Side-chain replacements in an antibody Fv designed against Streptomyces RsbW

Target, the serine/threonine-protein kinase RsbW: MRNPVLVAHSERVYGQSLTADARCIEWWRQEAADVVRAWGGSRDAVELVRLGVSELLSNVLRHVGDQPRCYLRIVLIGSEVTVQVFDRSVRIPVIGAAPDWDAEDGRGLWMLREMATRFGCERTRRGRGKIVWFSCDLSGGCHAP

Starting Fv: VH: QVQLQESGPGLVKPSETLSLTCTVSGFSLTKYEWHWVRQAPGKGLEWLGVINFAGTTTYNTPFTSRLTISVDTSKNQFSLKLSSVTAADTAVYYCARNDPSSLDHWGQGTLVTVSS VL: EIVLTQSPDFQSVTPKEKVTITCRASQSSNYLVHWYQQKPDQSPKLLIKHATLLMSGIPSRFSGSGSGTDFTLTINSLEAEDAATYYCQQYHDSIWTFGQGTKLEIK

Co-folded model of the target and the binder:
């Protein structure tokens, strides 16, 4: 099922450069929620996006330092929404196989990976930063861990 | 509820400094970004600049040499100073709060006339 | 530098008509536009976020569409109270840009 229009798409993109700051995480949660809502996201999809933005930005704060610059990108292809955060740390987050009481900083990303349709992280092509991302369907869908 | 209110002199002489204050109630300055926007009589909206939650400012290019935006968190206020004003700076001045990429709350605006 | 060009600059309209206002960005980007209404002697009011998301309390006769460089605000069945100036706005690379405005007046 190829379609040249599908490559050029029903794709929608949002992007925003930002300074990560713990005082403003709710602000960015709301921004991402509004974008996904504008694209027709279900209540469940919007709530997962809010959770994911919090976890991705908290990851930036833990690994890049005080007041780091990053880039938030949200892409819709078909019915799948992908939320991406780019930063300048090459440190790939460690997500344990199971939650550990002493590994509190990895618990949120573990939950996000379990709840999202897809999840990933990788270094940028030139190795000067990383991308951490997750996706969900606009309908939200039901997920059992 | 967030409310913004501009205050300051309505008349400023040419070559002097225009100084305005925005008083914010219902919300802390440290969680959002705070803007000044102006509108000359009969004209459109012109963005002047913003101060973010970390105190970093960004100014619209024509104003970089004349504009200063600052914050006083103890009074929950932020301020605008525009130096070396001319009649072209006559406008209604608005303070506003952004929701990351849009301006979701606006003050009532205050007219400042630059005249000798 | 992004320039937002609205069309038309001015339109005289009859109640109950459908009205369309356009906003064109000078560069293609992944950024969305927002729409504001400013009634005479009032502050601007945010109507629509992210091209299509209607703000709470805004009548459903207002809608928005568009992406890339071309965005549209539509008023279905115009009412007298909709006489105002409408602005589009975009945030791009730390710069906040407004369109020049579209003034709607009632015939």
């Amino acid at each position: 099922m190829r379609n040249p229009v599908l490559v050029a798409h029903s794709e929608r993109v949002y992007g925003q450069s930002l300074t990560a700051d713990a005082r403003c995480i709710e602000w960015w949660r709301q921004e991402a929620a509004d974008v996904v809502r504008a694209w027709g996201g279900s209540r469940d999809a919007v709530e997962l996006v809010r959770l994911g933005v919090s976890e991705l930005l908290s990851n930036v704060l833990r690994h890049v330092g005080d007041q780091p610059r990053c880039y938030l990108r949200i892409v819709l292809i078909g019915s799948e929404v992908t939320v991406q955060v780019f930063d300048r740390s090459v440190r790939i987050p460690v997500i344990g196989a199971a939650p550990d009481w002493d590994a509190e900083d990895g618990r949120g990303l573990w939950m996000l990976r379990e709840m999202a349709t897809r999840f990933g992280c990788e270094r940028t092509r030139r190795g000067r930063g990383k991308i951490v991302w997750f996706s969900c369907d606009l309908s939200g869908g039901c997920h059992a861990p | 509820q967030v409310q913004l209110q501009e205050s300051g002199p309505g008349l400023v002489k040419p070559s002097e400094t225009l100084s305005l204050t925005c008083t914010v109630s219902g919300f802390s300055l440290t969680k959002y970004e705070w803007h000044w926007v102006r509108q000359a009589p009969g004209k459109g909206l012109e963005w002047l600049g913003v101060i973010n939650f970390a105190g970093t400012t960004t100014y619209n290019t024509p104003f970089t040499s004349r504009l200063t935006i600052s914050v006083d968190t103890s009074k929950n206020q932020f301020s605008l100073k525009l130096s070396s004003v001319t009649a072209a700076d006559t406008a209604v001045y608005y303070c506003a709060r952004n929701d990351p990429s849009s301006l979701d709350h606006w003050g009532q605006g205050t007219l400042v006339t630059v005249s000798s | 530098e992004i320039v937002l060009t609205q069309s038309p600059d001015f339109q005289s309209v009859t109640p109950k008509e459908k009205v369309t206002i356009t906003c064109r960005a000078s560069q293609s980007s992944n950024y969305l536009v927002h729409w504001y209404q400013q009634k005479p002697d009032q502050s601007p009011k945010l109507l629509i976020k992210h091209a299509t998301l209607l703000m709470s309390g805004i009548p459903s006769r207002f809608s928005g569409s568009g992406s890339g460089t071309d965005f549209t605000l539509t008023i279905n069945s115009l009412e007298a109270e909709d006489a105002a100036t409408y602005y589009c706005q975009q945030y791009h690379d730390s710069i906040w840009t407004f369109g020049q405005g579209t003034k709607l007046e009632i015939k």

The site comprised a helical face of the target, running from Trp27 past the acidic Glu31 and Asp34 to Trp39, and neighbouring strands bearing Arg12 to Ser17, Arg69, Tyr71 and Arg73. In the starting design, the VH loops gathered around target Trp27 and Glu31, while VL spanned the far end of the helix and the strand around target Gly15. Numbering is sequential along each chain and follows no antibody scheme.

All structures and effects on binding were computed predictions, plausible but not measured. Each design was made from, and compared with, the best one so far, termed the baseline.

(1) Asparagine in place of VH Thr30, phenylalanine in place of VH Lys31 and lysine in place of VH Glu33 likely lost heavily on binding against the starting baseline. Of these CDR-H1 residues, Glu33 had packed against target Trp27, Thr30 had grazed target Arg23, and Lys31 had grazed target Arg23, Cys24 and Trp27. The variant could not be placed reliably on the target. Charge reversal beside the tryptophan may have contributed, but the three effects could not be separated.

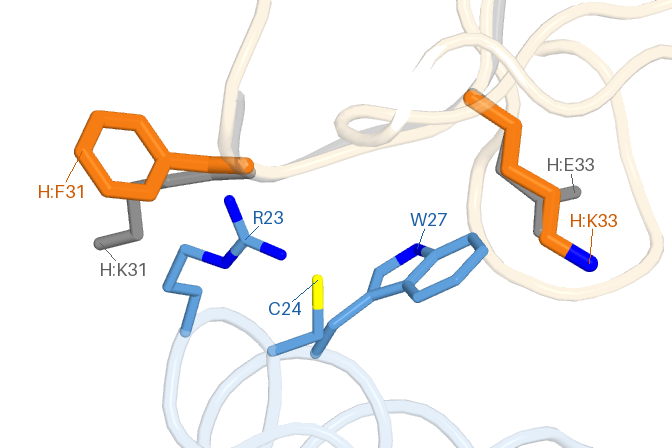
Phenylalanine in place of VH Lys31 and lysine in place of VH Glu33, overlaid on the earlier pose near target Arg23, Cys24 and Trp27, with old side chains gray, new ones orange and target residues blue. Throughout, dashed lines are the polar contacts of just the one model drawn; the text follows the consensus of the predictions, so the two can differ.

(2) Once threonine stood in place of VH Pro100, predicted affinity was lower. The CDR-H3 proline had rested against target Trp27, Trp28 and Glu31, and no dependable binding geometry emerged without it. Its ring presumably both stiffened the loop and offered the tryptophans a compact nonpolar surface, which a polar, more flexible threonine would match poorly.

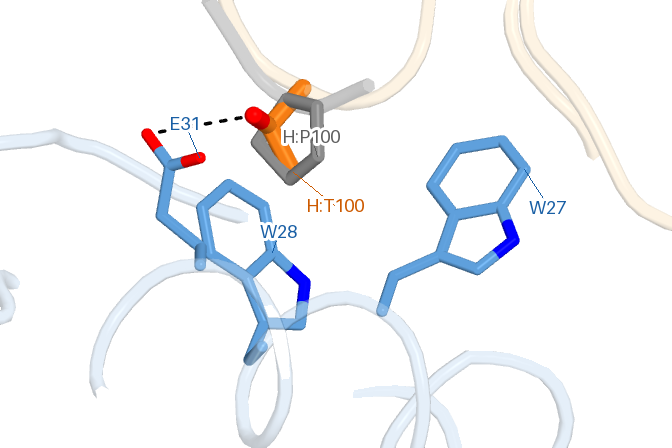
Threonine in place of VH Pro100, with target Trp27, Trp28 and Glu31.

(3) With aspartate in place of VL Asn30, modelled binding came out stronger, and this design became the baseline. The CDR-L1 asparagine had only packed against target Val13. Aspartate kept that contact and added a salt bridge to target Arg73, a hydrogen bond to target Tyr71 and a main-chain hydrogen bond with target Gly15. A negative charge on a side chain of nearly the same size thus appeared to suit this basic patch. Elsewhere, VL Leu32 met target Tyr14 and VH Asp99 no longer lay close to the like charges of target Glu31 and Asp34, although VL Thr52 lost its hydrogen bond to the backbone of target Ala38.

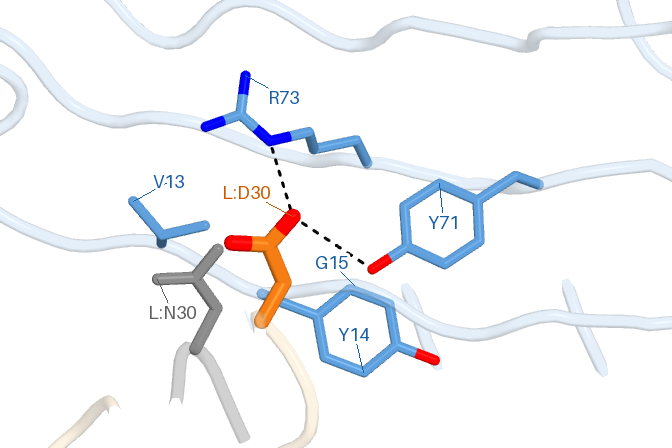
Aspartate in place of VL Asn30, with target Val13, Tyr14, Gly15, Tyr71 and Arg73.

(4) For serine in place of VH Ala54, threonine in place of VH Asp99 and phenylalanine in place of VL Trp96, the prediction was better binding, and all three were carried forward. Ser54, like the alanine, only brushed target Arg23. Asp99 had lightly touched target Trp27 and Glu31, and Thr99 touched just the latter, while neither residue at VL position 96 contacted the target steadily. VL Thr52 regained its bond to target Ala38. Removing a negative charge near the acidic helix may have helped, but no replacement was tested alone.

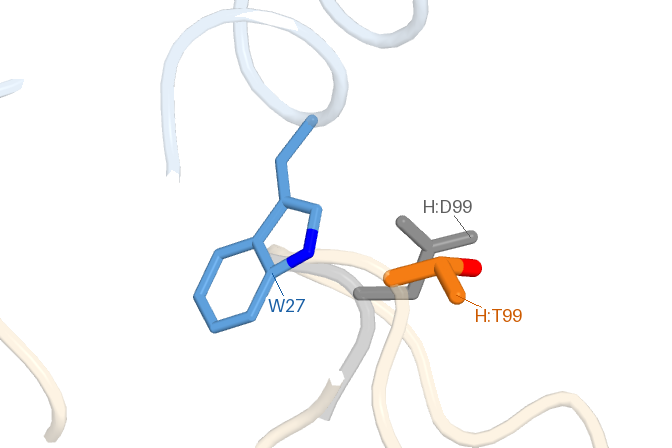
Threonine in place of VH Asp99, with target Trp27.

(5) Given tyrosine in place of VL Leu53, the Fv was expected to bind less strongly. The CDR-L2 leucine had lain against target Asp34, Arg37 and Ala38. Tyrosine kept only the last two contacts, and the bond from VL Thr52 to target Ala38 disappeared, suggesting that the larger ring disturbed the seating of the loop on the helix.

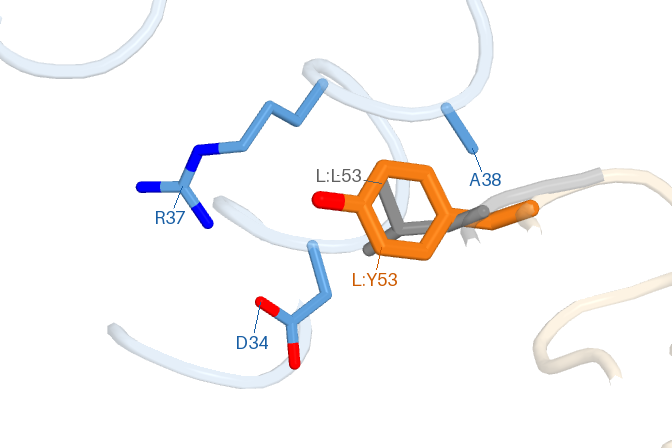
Tyrosine in place of VL Leu53, with target Asp34, Arg37 and Ala38.

(6) Isoleucine in place of VL Tyr31 yielded a binder predicted to grip the target about as firmly as the baseline, which was retained. The CDR-L1 tyrosine had packed against target Gly15 and Gln16, whereas isoleucine made no persistent contact. That packing therefore seemed to contribute little.

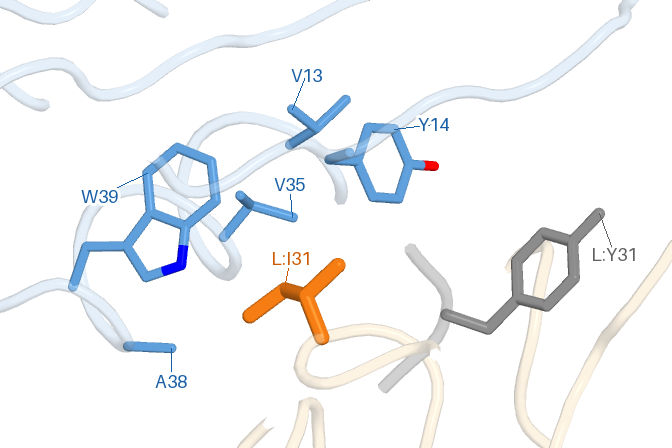
Isoleucine in place of VL Tyr31, with the earlier binder overlaid on the new pose near target Val13, Tyr14, Val35, Ala38 and Trp39.

(7) Against the baseline, leucine in place of VH Phe53, tryptophan in place of VH Pro100 and tyrosine in place of VL His50 likely lost on binding by a wide margin. Phe53 in CDR-H2 had covered target Asp21, Arg23, Cys24 and Trp27, and His50 in CDR-L2 had hydrogen-bonded to target Glu31 while contacting target Asp34 and Val35. The variant's placement was too uncertain to assign contacts. Losing the proline from beside target Trp27 and Trp28 was a plausible cause, given design 2, though the other replacements may have added to it.

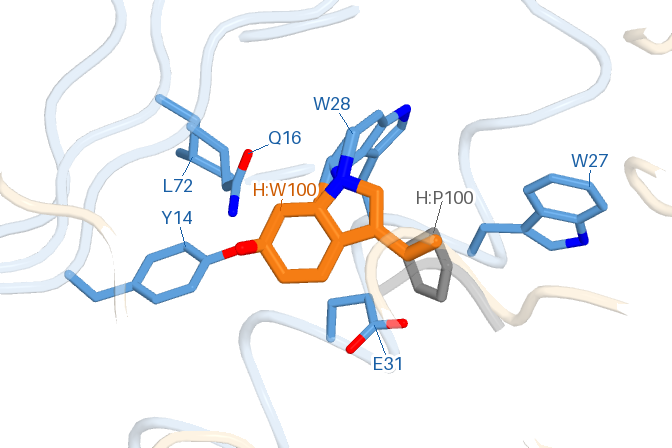
Tryptophan in place of VH Pro100, with target Tyr14, Gln16, Trp27, Trp28, Glu31 and Leu72.

(8) Once tryptophan was in place of VL Tyr31, computed affinity was essentially unchanged, and the baseline stood. The indole lay against target Arg12 and Trp39 instead of Gly15 and Gln16. VH Asn98 gained a backbone hydrogen bond to target Trp27, but VL Asp30 lost its packing with target Val13 and its salt bridge to target Arg73. Gains and losses may have cancelled.

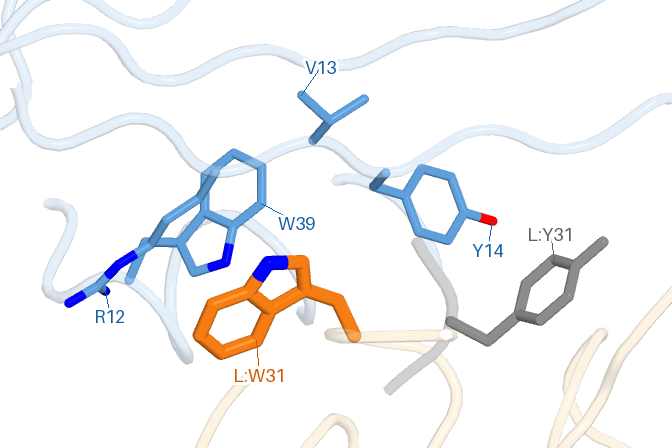
Tryptophan in place of VL Tyr31, with the earlier binder overlaid on the new pose near target Arg12, Val13, Tyr14 and Trp39.

(9) With alanine in place of VH Ser101, predicted binding came out far weaker than for the baseline. The CDR-H3 serine had hydrogen-bonded to target Glu31, which alanine scarcely reached. Because only a hydroxyl was removed, this bond appeared to be a major anchor, perhaps because a carboxylate at an interface is costly to leave without a partner.

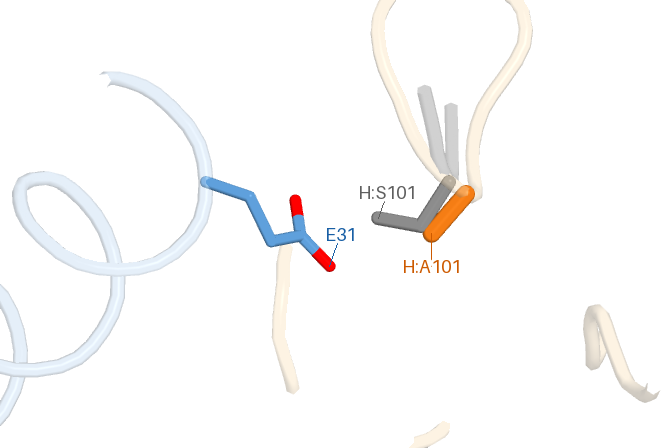
Alanine in place of VH Ser101, with target Glu31.

(10) For tryptophan in place of VH Glu33, tyrosine in place of VH Pro100 and serine in place of VL Asp30, the computed verdict was much worse binding. No credible complex was obtained. The two large aromatics may have crowded target Trp27, against which both original VH residues had packed, and neutral serine could not reproduce the salt bridge to target Arg73. The share of each remained unknown.

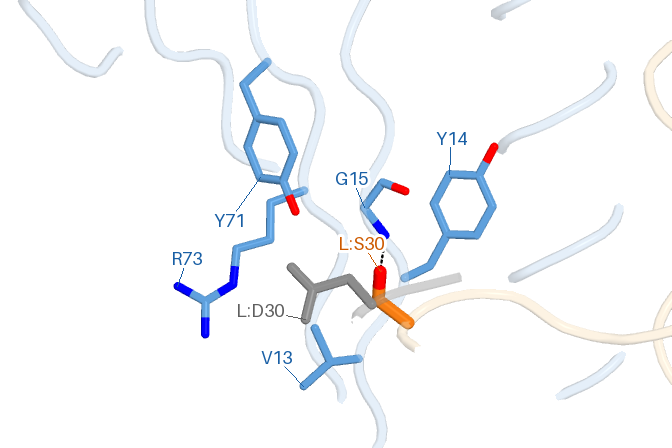
Serine in place of VL Asp30, with target Val13, Tyr14, Gly15, Tyr71 and Arg73.

(11) Given leucine in place of VL Tyr31, glycine in place of VL Leu53 and tyrosine in place of VL His92, the Fv was expected to bind more strongly, and it became the baseline. In CDR-L3, histidine had only skimmed target Gln16, whereas tyrosine packed against and hydrogen-bonded to target Ser17. The other positions gave up packing, leaving Leu31 in faint contact with target Gly15 and Gln16, and Gly53 with target Ala38. The longer reach of the phenol offered the most visible explanation, although its effect was not isolated.

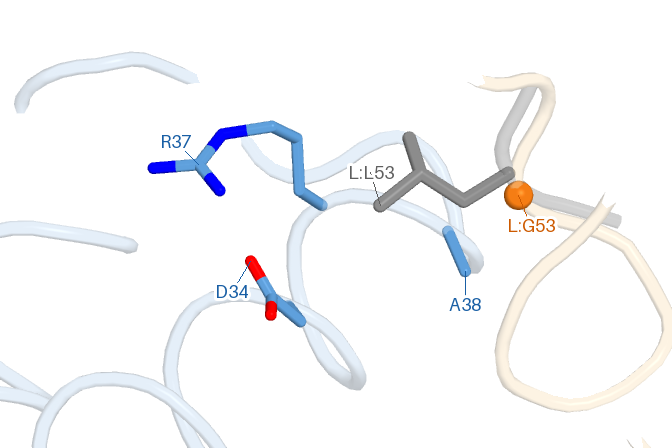
Glycine in place of VL Leu53, with target Asp34, Arg37 and Ala38.

(12) Isoleucine in place of VL His50, tryptophan in place of VL Gly53 and histidine in place of VL Tyr92 yielded a binder modelled to grip far less firmly. Isoleucine preserved the packing with target Glu31, Asp34 and Val35, and tryptophan added packing with target Arg37 and Ala38, but His92 no longer engaged target Ser17. Also lost were the hydrogen bonds from VL Thr52 to target Ala38 and from VL Tyr91 to target Gln16, and the contact of VH Asn98 with target Trp27. As in design 5, an aromatic at VL position 53 may have unseated its neighbours, though here it was one of three changes.

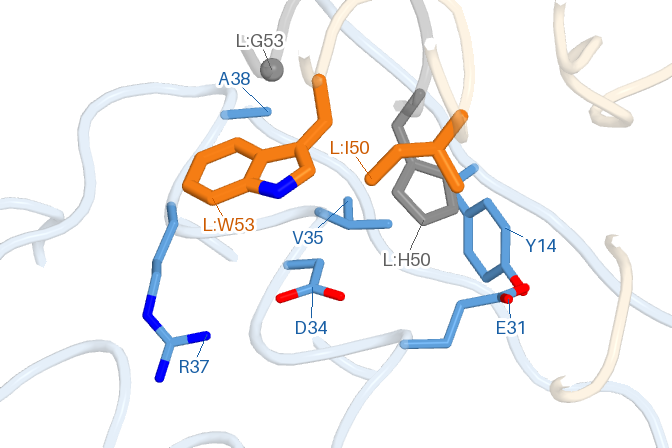
Isoleucine in place of VL His50 and tryptophan in place of VL Gly53, with target Glu31, Asp34, Val35, Arg37 and Ala38.

(13) Aspartate in place of VH Thr99, tyrosine in place of VL Asp30 and leucine in place of VL Gly53 likely lost to the baseline on binding. Tyr30 lay against target Val13 and Tyr14 and kept the main-chain bond with target Gly15, but lacked the polar links to target Tyr71 and Arg73. Leu53 met target Asp34 and Arg37, and Asp99 grazed target Trp27. VL Tyr92 gained packing with target Gln16, while VL Leu32 and His50 lost theirs with target Tyr14 and Glu31, respectively. The new packing apparently did not offset the poorer match of charges.

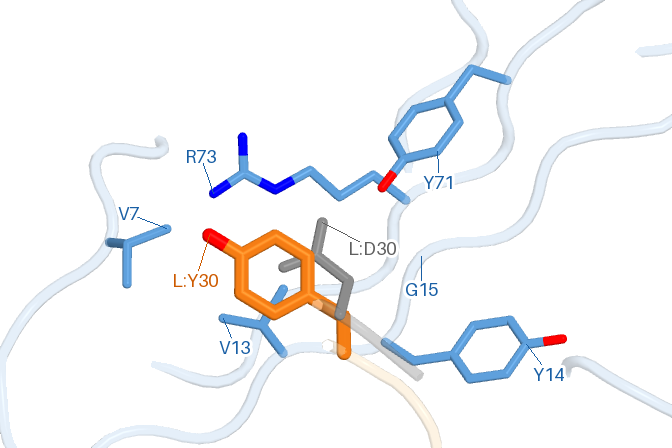
Tyrosine in place of VL Asp30, with target Val13, Tyr14, Gly15, Tyr71 and Arg73.

(14) Once asparagine stood in place of VH Tyr32, predicted affinity was about the same, and the replacement was not kept. Both residues packed against target Trp27, so this CDR-H1 contact did not seem to require an aromatic ring.

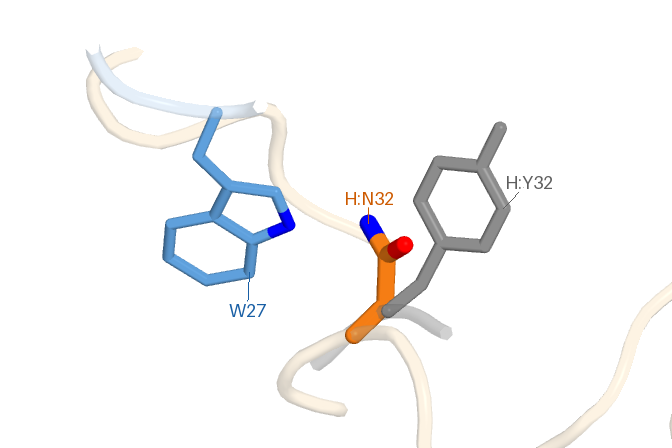
Asparagine in place of VH Tyr32, with target Trp27.

(15) With alanine in place of VH Phe53, arginine in place of VL His50 and glutamine in place of VL Thr52, computed binding came out far weaker. Phe53 had covered target Cys24 and Trp27, His50 had rested on target Glu31, Asp34 and Val35, and Thr52 had bonded to the backbone of target Ala38. No trustworthy geometry was found for the variant. Alanine probably removed useful nonpolar surface, and the longer VL side chains may have fitted poorly despite arginine's complementary charge.

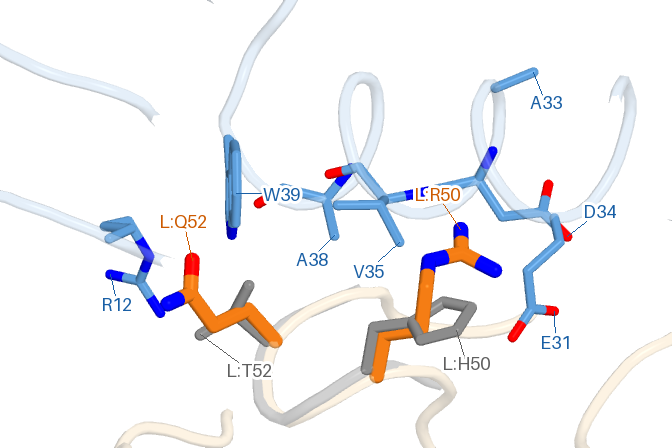
Arginine in place of VL His50 and glutamine in place of VL Thr52, overlaid on the earlier pose near target Glu31, Asp34, Val35, Ala38 and Trp39.

The best overall was design 11: VH: QVQLQESGPGLVKPSETLSLTCTVSGFSLTKYEWHWVRQAPGKGLEWLGVINFSGTTTYNTPFTSRLTISVDTSKNQFSLKLSSVTAADTAVYYCARNTPSSLDHWGQGTLVTVSS VL: EIVLTQSPDFQSVTPKEKVTITCRASQSSDLLVHWYQQKPDQSPKLLIKHATGLMSGIPSRFSGSGSGTDFTLTINSLEAEDAATYYCQQYYDSIFTFGQGTKLEIK

It carried VH Ser54 and Thr99 together with VL Asp30, Leu31, Gly53, Tyr92 and Phe96. It was predicted to bind far better than the starting Fv, with moderate confidence in the modelled interface.

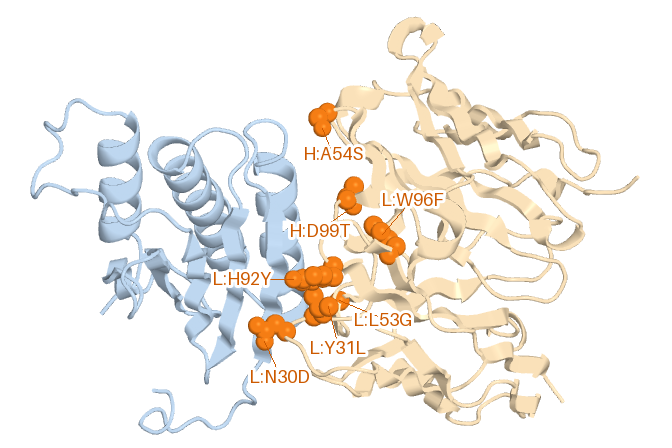
The final complex, with the target pale blue, the Fv pale orange and side chains differing from the start as orange spheres.

On the target helix, the predictions favored compact proline at VH position 100 against Trp27 and Trp28, and a serine hydroxyl at VH position 101 for Glu31. On the target strands, they favored aspartate at VL position 30, facing Tyr71 and Arg73. Single replacements supported all three. Evidence from combined replacements, and hence less certain, favored VL Tyr92 reaching target Ser17, a neutral residue at VH position 99, and retention of VH Glu33 and Phe53 around target Trp27 and of VL His50 and Thr52 along the helix. VL position 31 and VH position 32 tolerated the alternatives tried. The predictions disfavored replacing the CDR-H3 proline, removing the adjacent hydroxyl, giving up the acid opposite target Arg73, and placing a bulky aromatic at VL position 53, where glycine sufficed.